# Nanobody substitutions against a Hymenobacter polymerase nucleotidyl transferase domain-containing protein

Target sequence, possibly a single domain of the protein: MQQLPLSLDYVRQVVAEYFADKPVKKVQVFGSYARGEATAESDLDLLLEMEHPVGFAFFDYARNLEERLGLKVDVGTGVSEYIMRYIQRDLKTIYERAQRQAA

Starting nanobody, numbered sequentially along the chain: QVQLVESGGGSVQAGGSLRLSCAASGNTSNIYMMGWFRQAPGKEREGVAALRVRDGVTYYADSVKGRFTVSLDNAKNTVYLQMNSLKPEDTALYYCAALVEPERYRKYALMFSVYWGQGTQVTVSA

The predicted pose of the binder on its target:
């Protein structure tokens, strides 16, 4: 069992392994984990860039990450420009799918 | 915070029916989607059915389409799963789940916390 707060390197490893076979293009962290201010009680805030809207699979993303990481994970698919102005400085990409070459 | 309580599980013969209920309480005004998941022994938890609260759009696993129906009573903050034509393969612990928009982001972001119930057992005998 990993000690809280988690390191971003560990979060990056778990997220990359989990999303490698999912229709998710990019995962970014923001909030206290991104700012290096996380405590043992901090939630992990993730922003996902999805390939397609996925019905109830979205519940699975949050649940599986919470099980693997051992902490509360808030998962999102979008923010307004208004919110983006407040978080953009803190955003860190922790997973991005390599673009496929044209066949 | 949202609390979810499932009920309606039990034992039934193959071909029978059961109706599960999941009552949501707490800060329920920000619920975006509610759904049902199940986990059989030795298997991964899988999605069964879900409903988006704002417009009633429903989602079903292929294995339950035509047999299961998810519905919502907004006045009671309760989601239902009507399970008809039950098969032994439907035997599992059934969980209710909710996607809830955190108050700090609600109108400015599509961000969700997920909440789970404790589960209700469904057993279908041959």
């Amino acid at each position: 069992m990993q000690q809280l707060p988690l390191s971003l390197d560990y979060v990056r490893q778990v997220v990359a392994e989990y999303f490698a076979d999912k229709p998710v293009k990019k995962v970014q962290v923001f909030g206290s984990y991104a700012r290096g201010e996380a405590t043992a009680e901090s939630d992990l805030d993730l922003l996902l860039e999805m390939e397609h809207p996925v019905g109830f699979a979205f519940f699975d993303y949050a649940r599986n990450l919470e099980e693997r990481l051992g902490l509360k994970v808030d998962v999102g698919t979008g923010v307004s420009e208004y919110i983006m102005r407040y978080i953009q400085r803190d955003l860190k990409t922790i997973y991005e799918r390599a673009q496929r070459q044209a066949a | 915070q949202v609390q979810l309580v499932e009920s309606g599980g039990g034992s039934v013969q193959a071909g029978g029916s059961l109706r599960l209920s999941c009552a949501a309480s707490g800060n329920t005004s920000n619920i975006y989607m509610m759904g049902w998941f199940r986990q059989a022994p030795g298997k991964e938890r899988e999605g069964v059915a879900a409903l988006r609260v704002r417009d009633g759009v429903t989602y079903y696993a292929d294995s339950v389409k035509g047999r299961f129906t998810v519905s919502l009573d907004n006045a009671k903050n309760t989601v239902y799963l009507q399970m008809n034509s039950l098969k032994p393969e439907d035997t599992a612990l059934y969980y209710c789940a909710a996607l809830v928009e955190p108050e700090r982001y609600r109108k400015y972001a599509l961000m969700f916390s997920v909440y789970w119930g404790q589960g209700t057992q469904v057993t279908v005998s041959a």

All structures and outcomes here are computed predictions about the interface, not measurements.

## Candidate 1: tyrosine 108 to serine, methionine 111 to serine

These CDR3 substitutions were predicted to impair binding severely relative to the starting design, which remained the baseline. Tyr108 had rested against the target's Tyr82 and Ile83, while Met111 covered its Phe30, Asp74, Val75 and Gly76. The candidate could not be placed reliably on the target, probably because small, polar serines left that largely nonpolar surface uncovered.

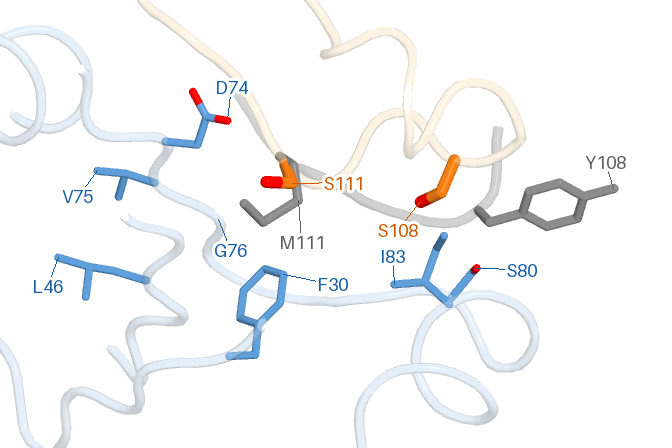
Positions 108 and 111 as serines near the target's Phe30, Val75 and Ile83, with old side chains gray, new ones orange and target residues blue. Dashes in these pictures mark polar contacts in a single prediction; the text goes by what most predictions agree on, which may be fewer bonds.

## Candidate 2: methionine 33 to arginine, tyrosine 108 to phenylalanine, methionine 111 to isoleucine

The calculation favored this candidate, and it became the baseline. In CDR1, Arg33 kept methionine's contact with the target's Phe59. Phe108 preserved tyrosine's packing and the hydrogen bonds to the target's Ser80, suggesting that the hydroxyl was dispensable. Ile111 still met the target's Phe30 and Gly76 but traded Asp74 and Val75 for Val79, a plausible partner for a branched hydrocarbon. The binder's Tyr115 also gained contact with the target's Lys72. No single substitution could be credited.

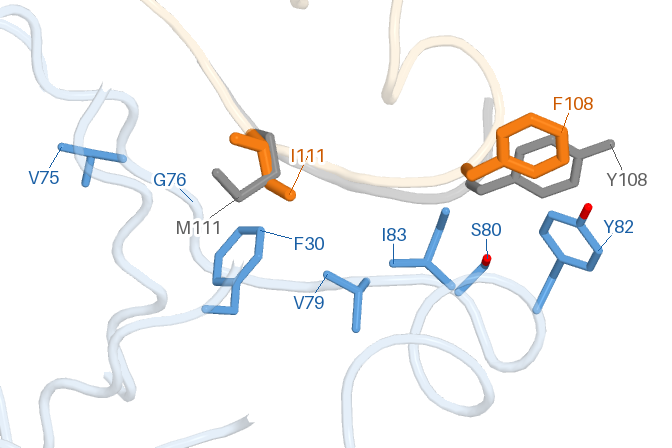
Phe108 and Ile111 with the target's Phe30, Val79, Tyr82 and Ile83.

## Candidate 3: tyrosine 105 to serine, isoleucine 111 to tyrosine, phenylalanine 112 to glutamate

The predicted effect was strongly negative, and the binding geometry became uncertain. In CDR3, Tyr105 had touched the target's Phe30 and hydrogen-bonded to its Asp45, a reach that serine lacks. Tyrosine may have been too bulky for Ile111's place, while glutamate put a charge where Phe112 had met the target's Phe58.

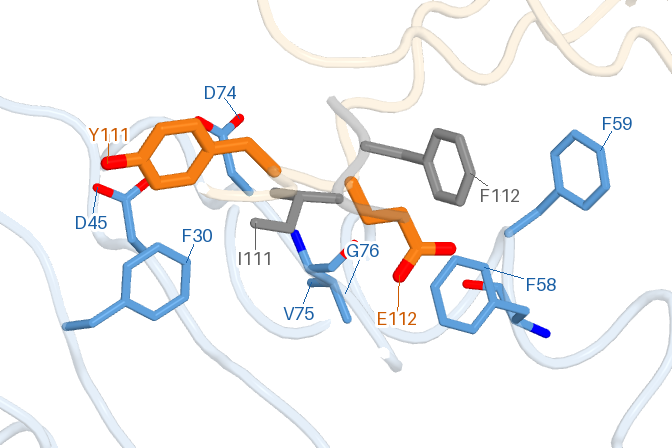
Tyr111 and Glu112 laid onto the baseline pose, near the target's Phe30, Phe58 and Asp74.

## Candidate 4: isoleucine 111 to lysine, serine 113 to phenylalanine, tyrosine 115 to tryptophan

This CDR3 trio underperformed by a wide margin in silico and yielded no trustworthy complex. Lysine brought a charge to Ile111's nonpolar site, and phenylalanine could not replace Ser113's hydrogen bond to the target's Asp74. Tryptophan enlarged the ring that had touched the target's Lys72. Any of these could have contributed.

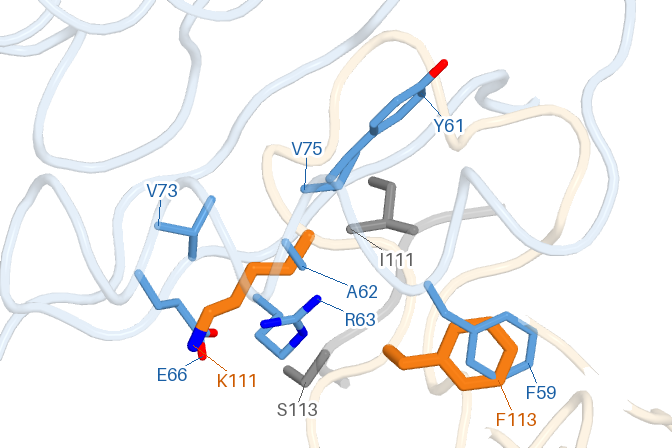
Lys111 and Phe113 laid onto the baseline pose, with the target's Phe59, Ala62, Val73 and Val75.

## Candidate 5: serine 113 to threonine, tyrosine 115 to arginine

The calculation strongly disfavored this pair. Thr113 kept the hydrogen bond to the target's Asp74, but Arg115 replaced tyrosine's packing against the target's Lys72 with a nearby positive charge, making repulsion a likely cause. The binder also lost Val114's backbone hydrogen bond to that lysine and Phe108's contact with the target's Tyr82.

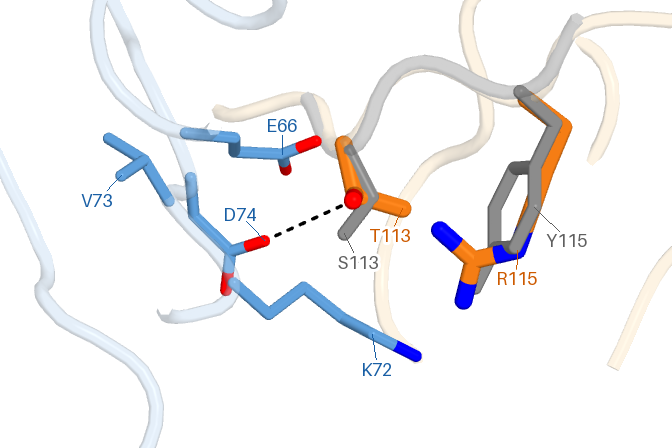
Thr113 and Arg115 beside the target's Lys72 and Asp74.

## Candidate 6: alanine 97 to isoleucine, leucine 99 to arginine

Binding was predicted to suffer greatly, and no dependable pose emerged. At the start of CDR3, Ala97 had lain against the target's Phe59, and Leu99 against both Phe58 and Phe59. Isoleucine may have crowded this helical patch, and arginine's charge may have been costly to bury there.

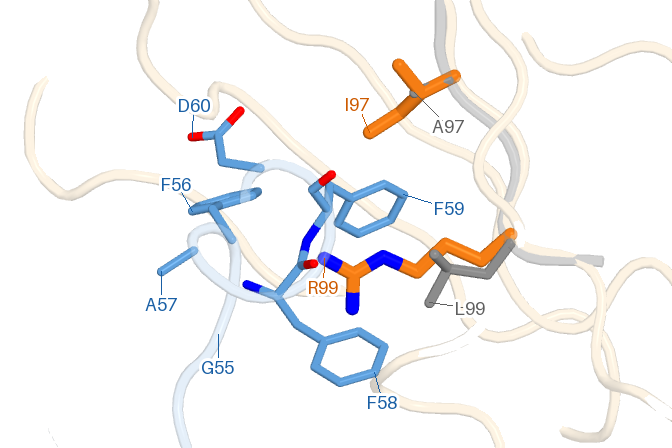
Ile97 and Arg99 laid onto the baseline pose, by the target's Phe58 and Phe59.

## Candidate 7: leucine 99 to valine, tyrosine 115 to tryptophan

Although both substitutions were conservative, the predicted effect was sharply negative. The model could not settle on an arrangement for the complex. Valine, being shorter, may have failed to reach the target's Phe58 and Phe59 as Leu99 had. Trp115, replacing the tyrosine beside the target's Lys72, was also in candidate 4 and was an equally plausible cause.

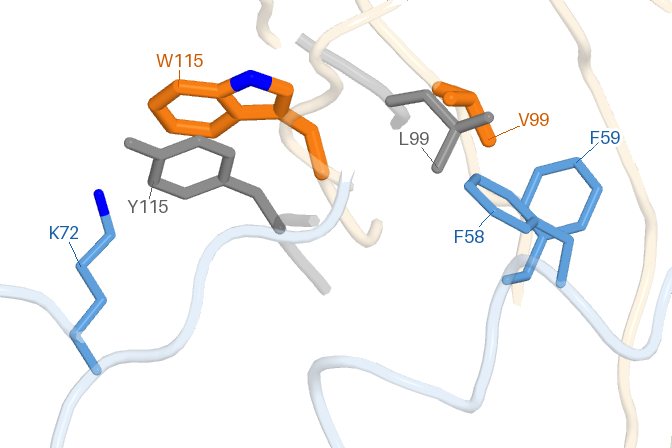
Val99 and Trp115 with the target's Phe58, Phe59 and Lys72.

## Candidate 8: alanine 109 to valine, leucine 110 to isoleucine

This candidate fell far below the baseline in silico. Val109 still touched the target's Val79, and Ile110 kept the backbone hydrogen bonds to its Thr77 and Gly78. The neighboring Ile111 shifted from the target's Val79 to Val75. Adjacent beta-branched residues might have strained this part of CDR3, but the contacts did not explain so large a drop.

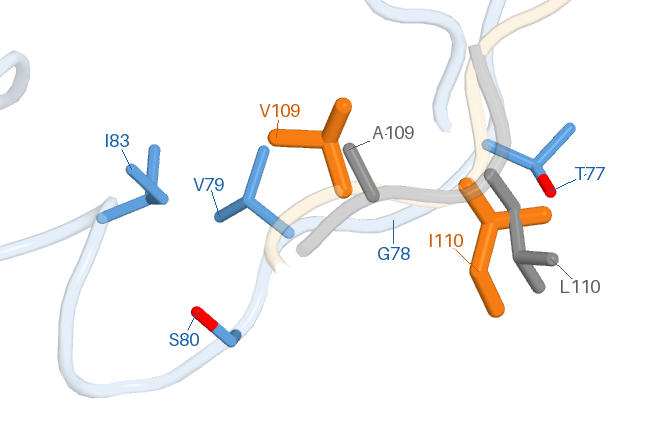
Val109 and Ile110 along the target's Thr77, Gly78 and Val79.

## Candidate 9: alanine 98 to valine, phenylalanine 112 to aspartate, serine 113 to tyrosine

The calculation heavily disfavored these CDR3 substitutions and left the pose unresolved. Ala98 had only grazed the target's Phe59. Aspartate removed the ring that met the target's Phe58, and tyrosine put a bulky ring where Ser113 had bonded to the target's Asp74. Both changes echoed candidates 3 and 4, though neither was isolated.

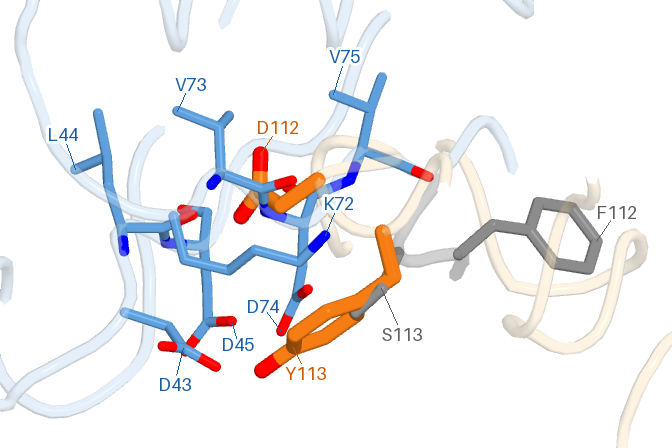
Asp112 and Tyr113 laid onto the baseline pose, near the target's Lys72, Asp74 and Val75.

## Candidate 10: tyrosine 59 to leucine, isoleucine 111 to lysine

A large loss of binding was predicted, with no credible placement of the nanobody. In CDR2, Tyr59 had covered the target's Gly55 and Phe56, which leucine may do less well than a flat ring. Lys111 again introduced a charge where isoleucine had met the target's Phe30, Gly76 and Val79.

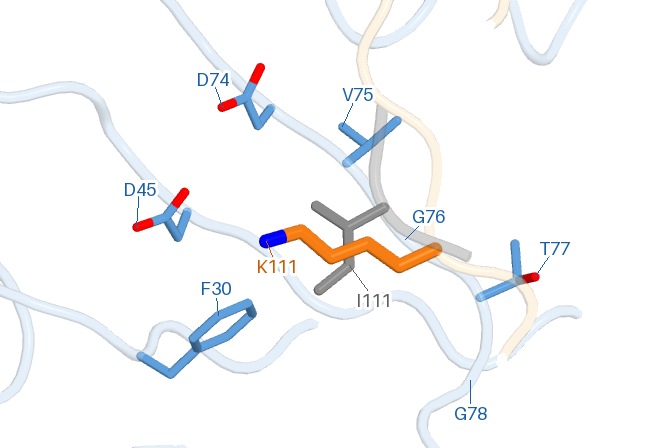
Lys111 near the target's Phe30, Asp74 and Gly76.

## Candidate 11: alanine 50 to methionine, valine 114 to glutamine, tyrosine 115 to tryptophan

This combination markedly underperformed in silico, and its docking was unreliable. Ala50 in CDR2 had touched the target's Phe56, and Val114 its Ala62, so longer side chains may not have fitted. Trp115 again appeared in a disfavored candidate, though never as the only substitution.

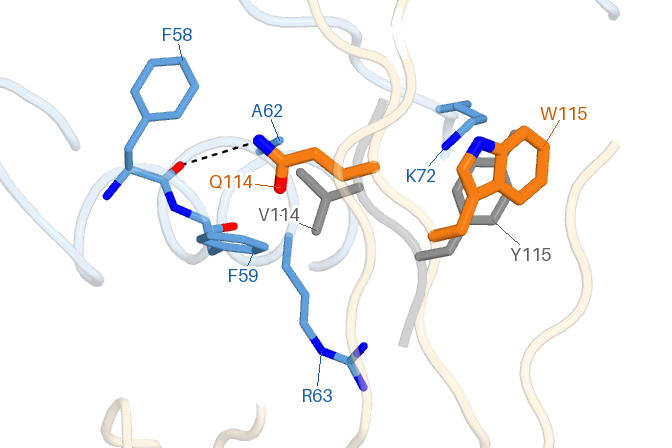
Gln114 and Trp115 with the target's Phe59, Ala62 and Lys72.

## Candidate 12: arginine 104 to lysine, alanine 109 to glycine

These CDR3 substitutions were predicted to improve binding, and both entered the baseline. Arg104 had formed salt bridges with the target's Asp43, Asp45 and Asp74, whereas Lys104 paired only with Asp43. Gly109 gave up alanine's contact with the target's Val79 and merely brushed Gly78. The binder's Phe108 lost its contact with the target's Tyr82 and a hydrogen bond to Ser80, though their backbones stayed paired. These losses did not explain the gain. Glycine may have relaxed the loop, which would fit the poor showing of valine there in candidate 8.

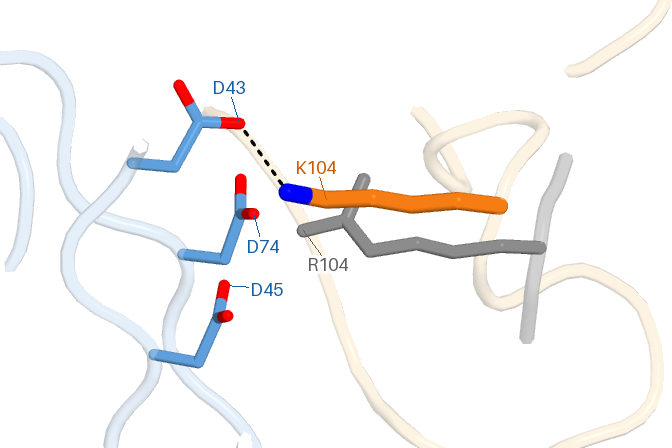
Lys104 facing the target's Asp43, Asp45 and Asp74.

## Candidate 13: phenylalanine 108 to glycine, isoleucine 111 to asparagine

The predicted effect was large and negative, and no convincing complex formed in the model. Glycine removed the ring lying against the target's Val79 and Ile83, while asparagine put a polar amide in Ile111's place by its Phe30. As in candidate 1, losing both hydrophobic side chains probably unseated the loop.

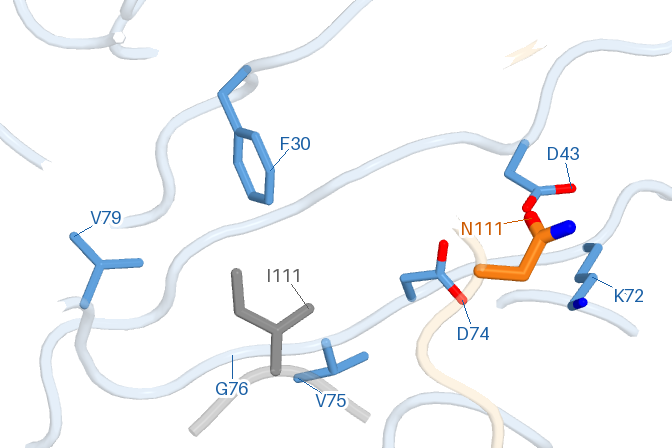
Asn111 laid onto the baseline pose, near the target's Phe30, Gly76 and Val79.

## Candidate 14: lysine 107 to aspartate, serine 113 to arginine

This CDR3 pair outperformed the baseline in silico and was carried forward. Position 107 made only glancing contact with the target's Ile83, before and after. Where Ser113 had hydrogen-bonded to the target's Asp74, Arg113 formed salt bridges with Asp43 and Asp74 and lay along Lys72. The binder's Tyr105 also gained contact with that Asp74. A long, positive side chain reaching the acidic cluster was the likeliest explanation, although Asp107 may have contributed.

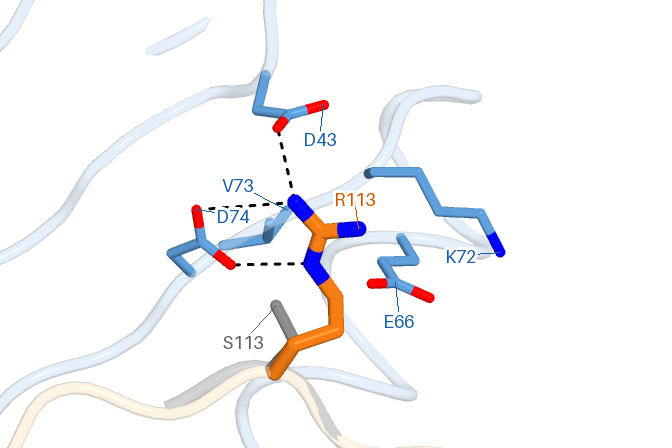
Arg113 with the target's Asp43, Lys72 and Asp74.

## Candidate 15: leucine 99 to glutamate, tyrosine 105 to valine

Predicted binding was badly impaired, and the nanobody's position was left in doubt. Glutamate placed a charge where Leu99 had met the target's Phe58 and Phe59. Valine could supply neither Tyr105's broad contact with the target's Phe30, Asp45 and Asp74 nor its hydrogen bond to Asp45.

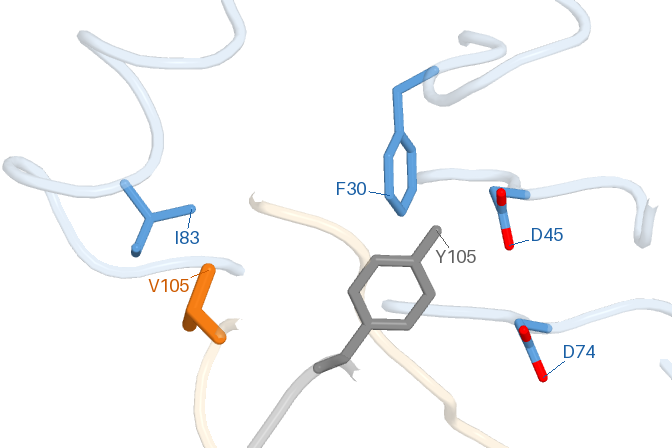
Val105 laid onto the baseline pose, near the target's Phe30, Asp45 and Asp74.

## Candidate 16: phenylalanine 112 to tyrosine, arginine 113 to serine, valine 114 to alanine

The calculation came down firmly against this candidate, and the baseline stood. Tyr112 kept the backbone hydrogen bond to the target's Val75 but lost contact with Phe58. Ser113 exchanged arginine's salt bridges for a hydrogen bond to the target's Asp74. Ala114 lost valine's packing against the target's Phe59 and Ala62. A new backbone bond from Ala114 to the target's Lys72, and contact between the binder's Ala50 and the target's Phe59, apparently did not compensate.

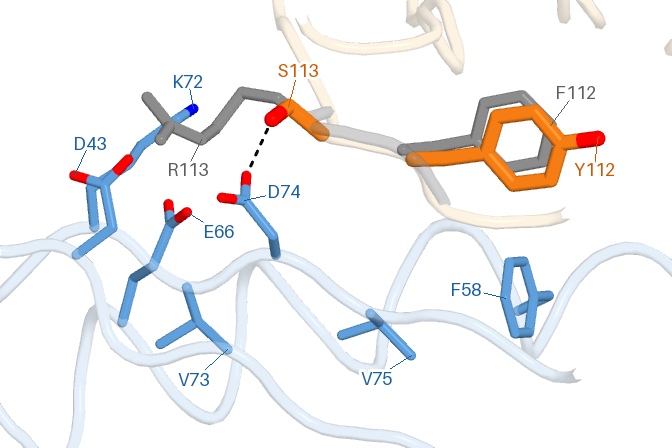
Tyr112 and Ser113 with the target's Phe58, Asp74 and Val75.

## The final design

Candidate 14 was the best overall. It carried Arg33, Lys104, Asp107, Phe108, Gly109, Ile111 and Arg113, had a confidently modelled interface, and was predicted to bind far better than the starting nanobody.

Final sequence: QVQLVESGGGSVQAGGSLRLSCAASGNTSNIYRMGWFRQAPGKEREGVAALRVRDGVTYYADSVKGRFTVSLDNAKNTVYLQMNSLKPEDTALYYCAALVEPEKYRDFGLIFRVYWGQGTQVTVSA

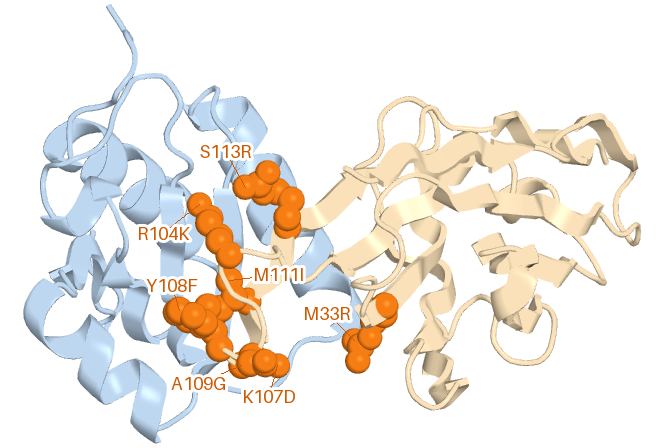
The final complex, with the target pale blue, the binder pale orange and side chains that differ from the start as orange spheres.

## What the predictions favor against this target

Since substitutions always came in groups, these preferences are inferences. The predictions favor nonpolar cover for the target's helical Phe56, Phe58 and Phe59, supplied by the binder's Tyr59, Ala97, Leu99, Phe112 and Val114, with framework Phe37 and Trp116. They also favor an aromatic ring at binder position 108, by the target's Ile83, and a medium-sized hydrophobic side chain at 111, by its Phe30 and Val79.

Backbone hydrogen bonds from binder positions 108, 110 and 112 to the target's Ser80, Gly78, Thr77 and Val75 hold CDR3 in the model, and a small residue at 109 appears to suit that stretch. For the target's Asp43, Asp45 and Asp74, the predictions favor positive side chains at binder positions 104 and 113, together with the hydrogen-bonding ring of Tyr105.

They disfavor designs with charged or polar side chains at binder positions 99, 111 or 112, a shortened side chain at 99, 105 or 108, an aromatic ring at 113, or tryptophan or arginine at 115, beside the target's Lys72.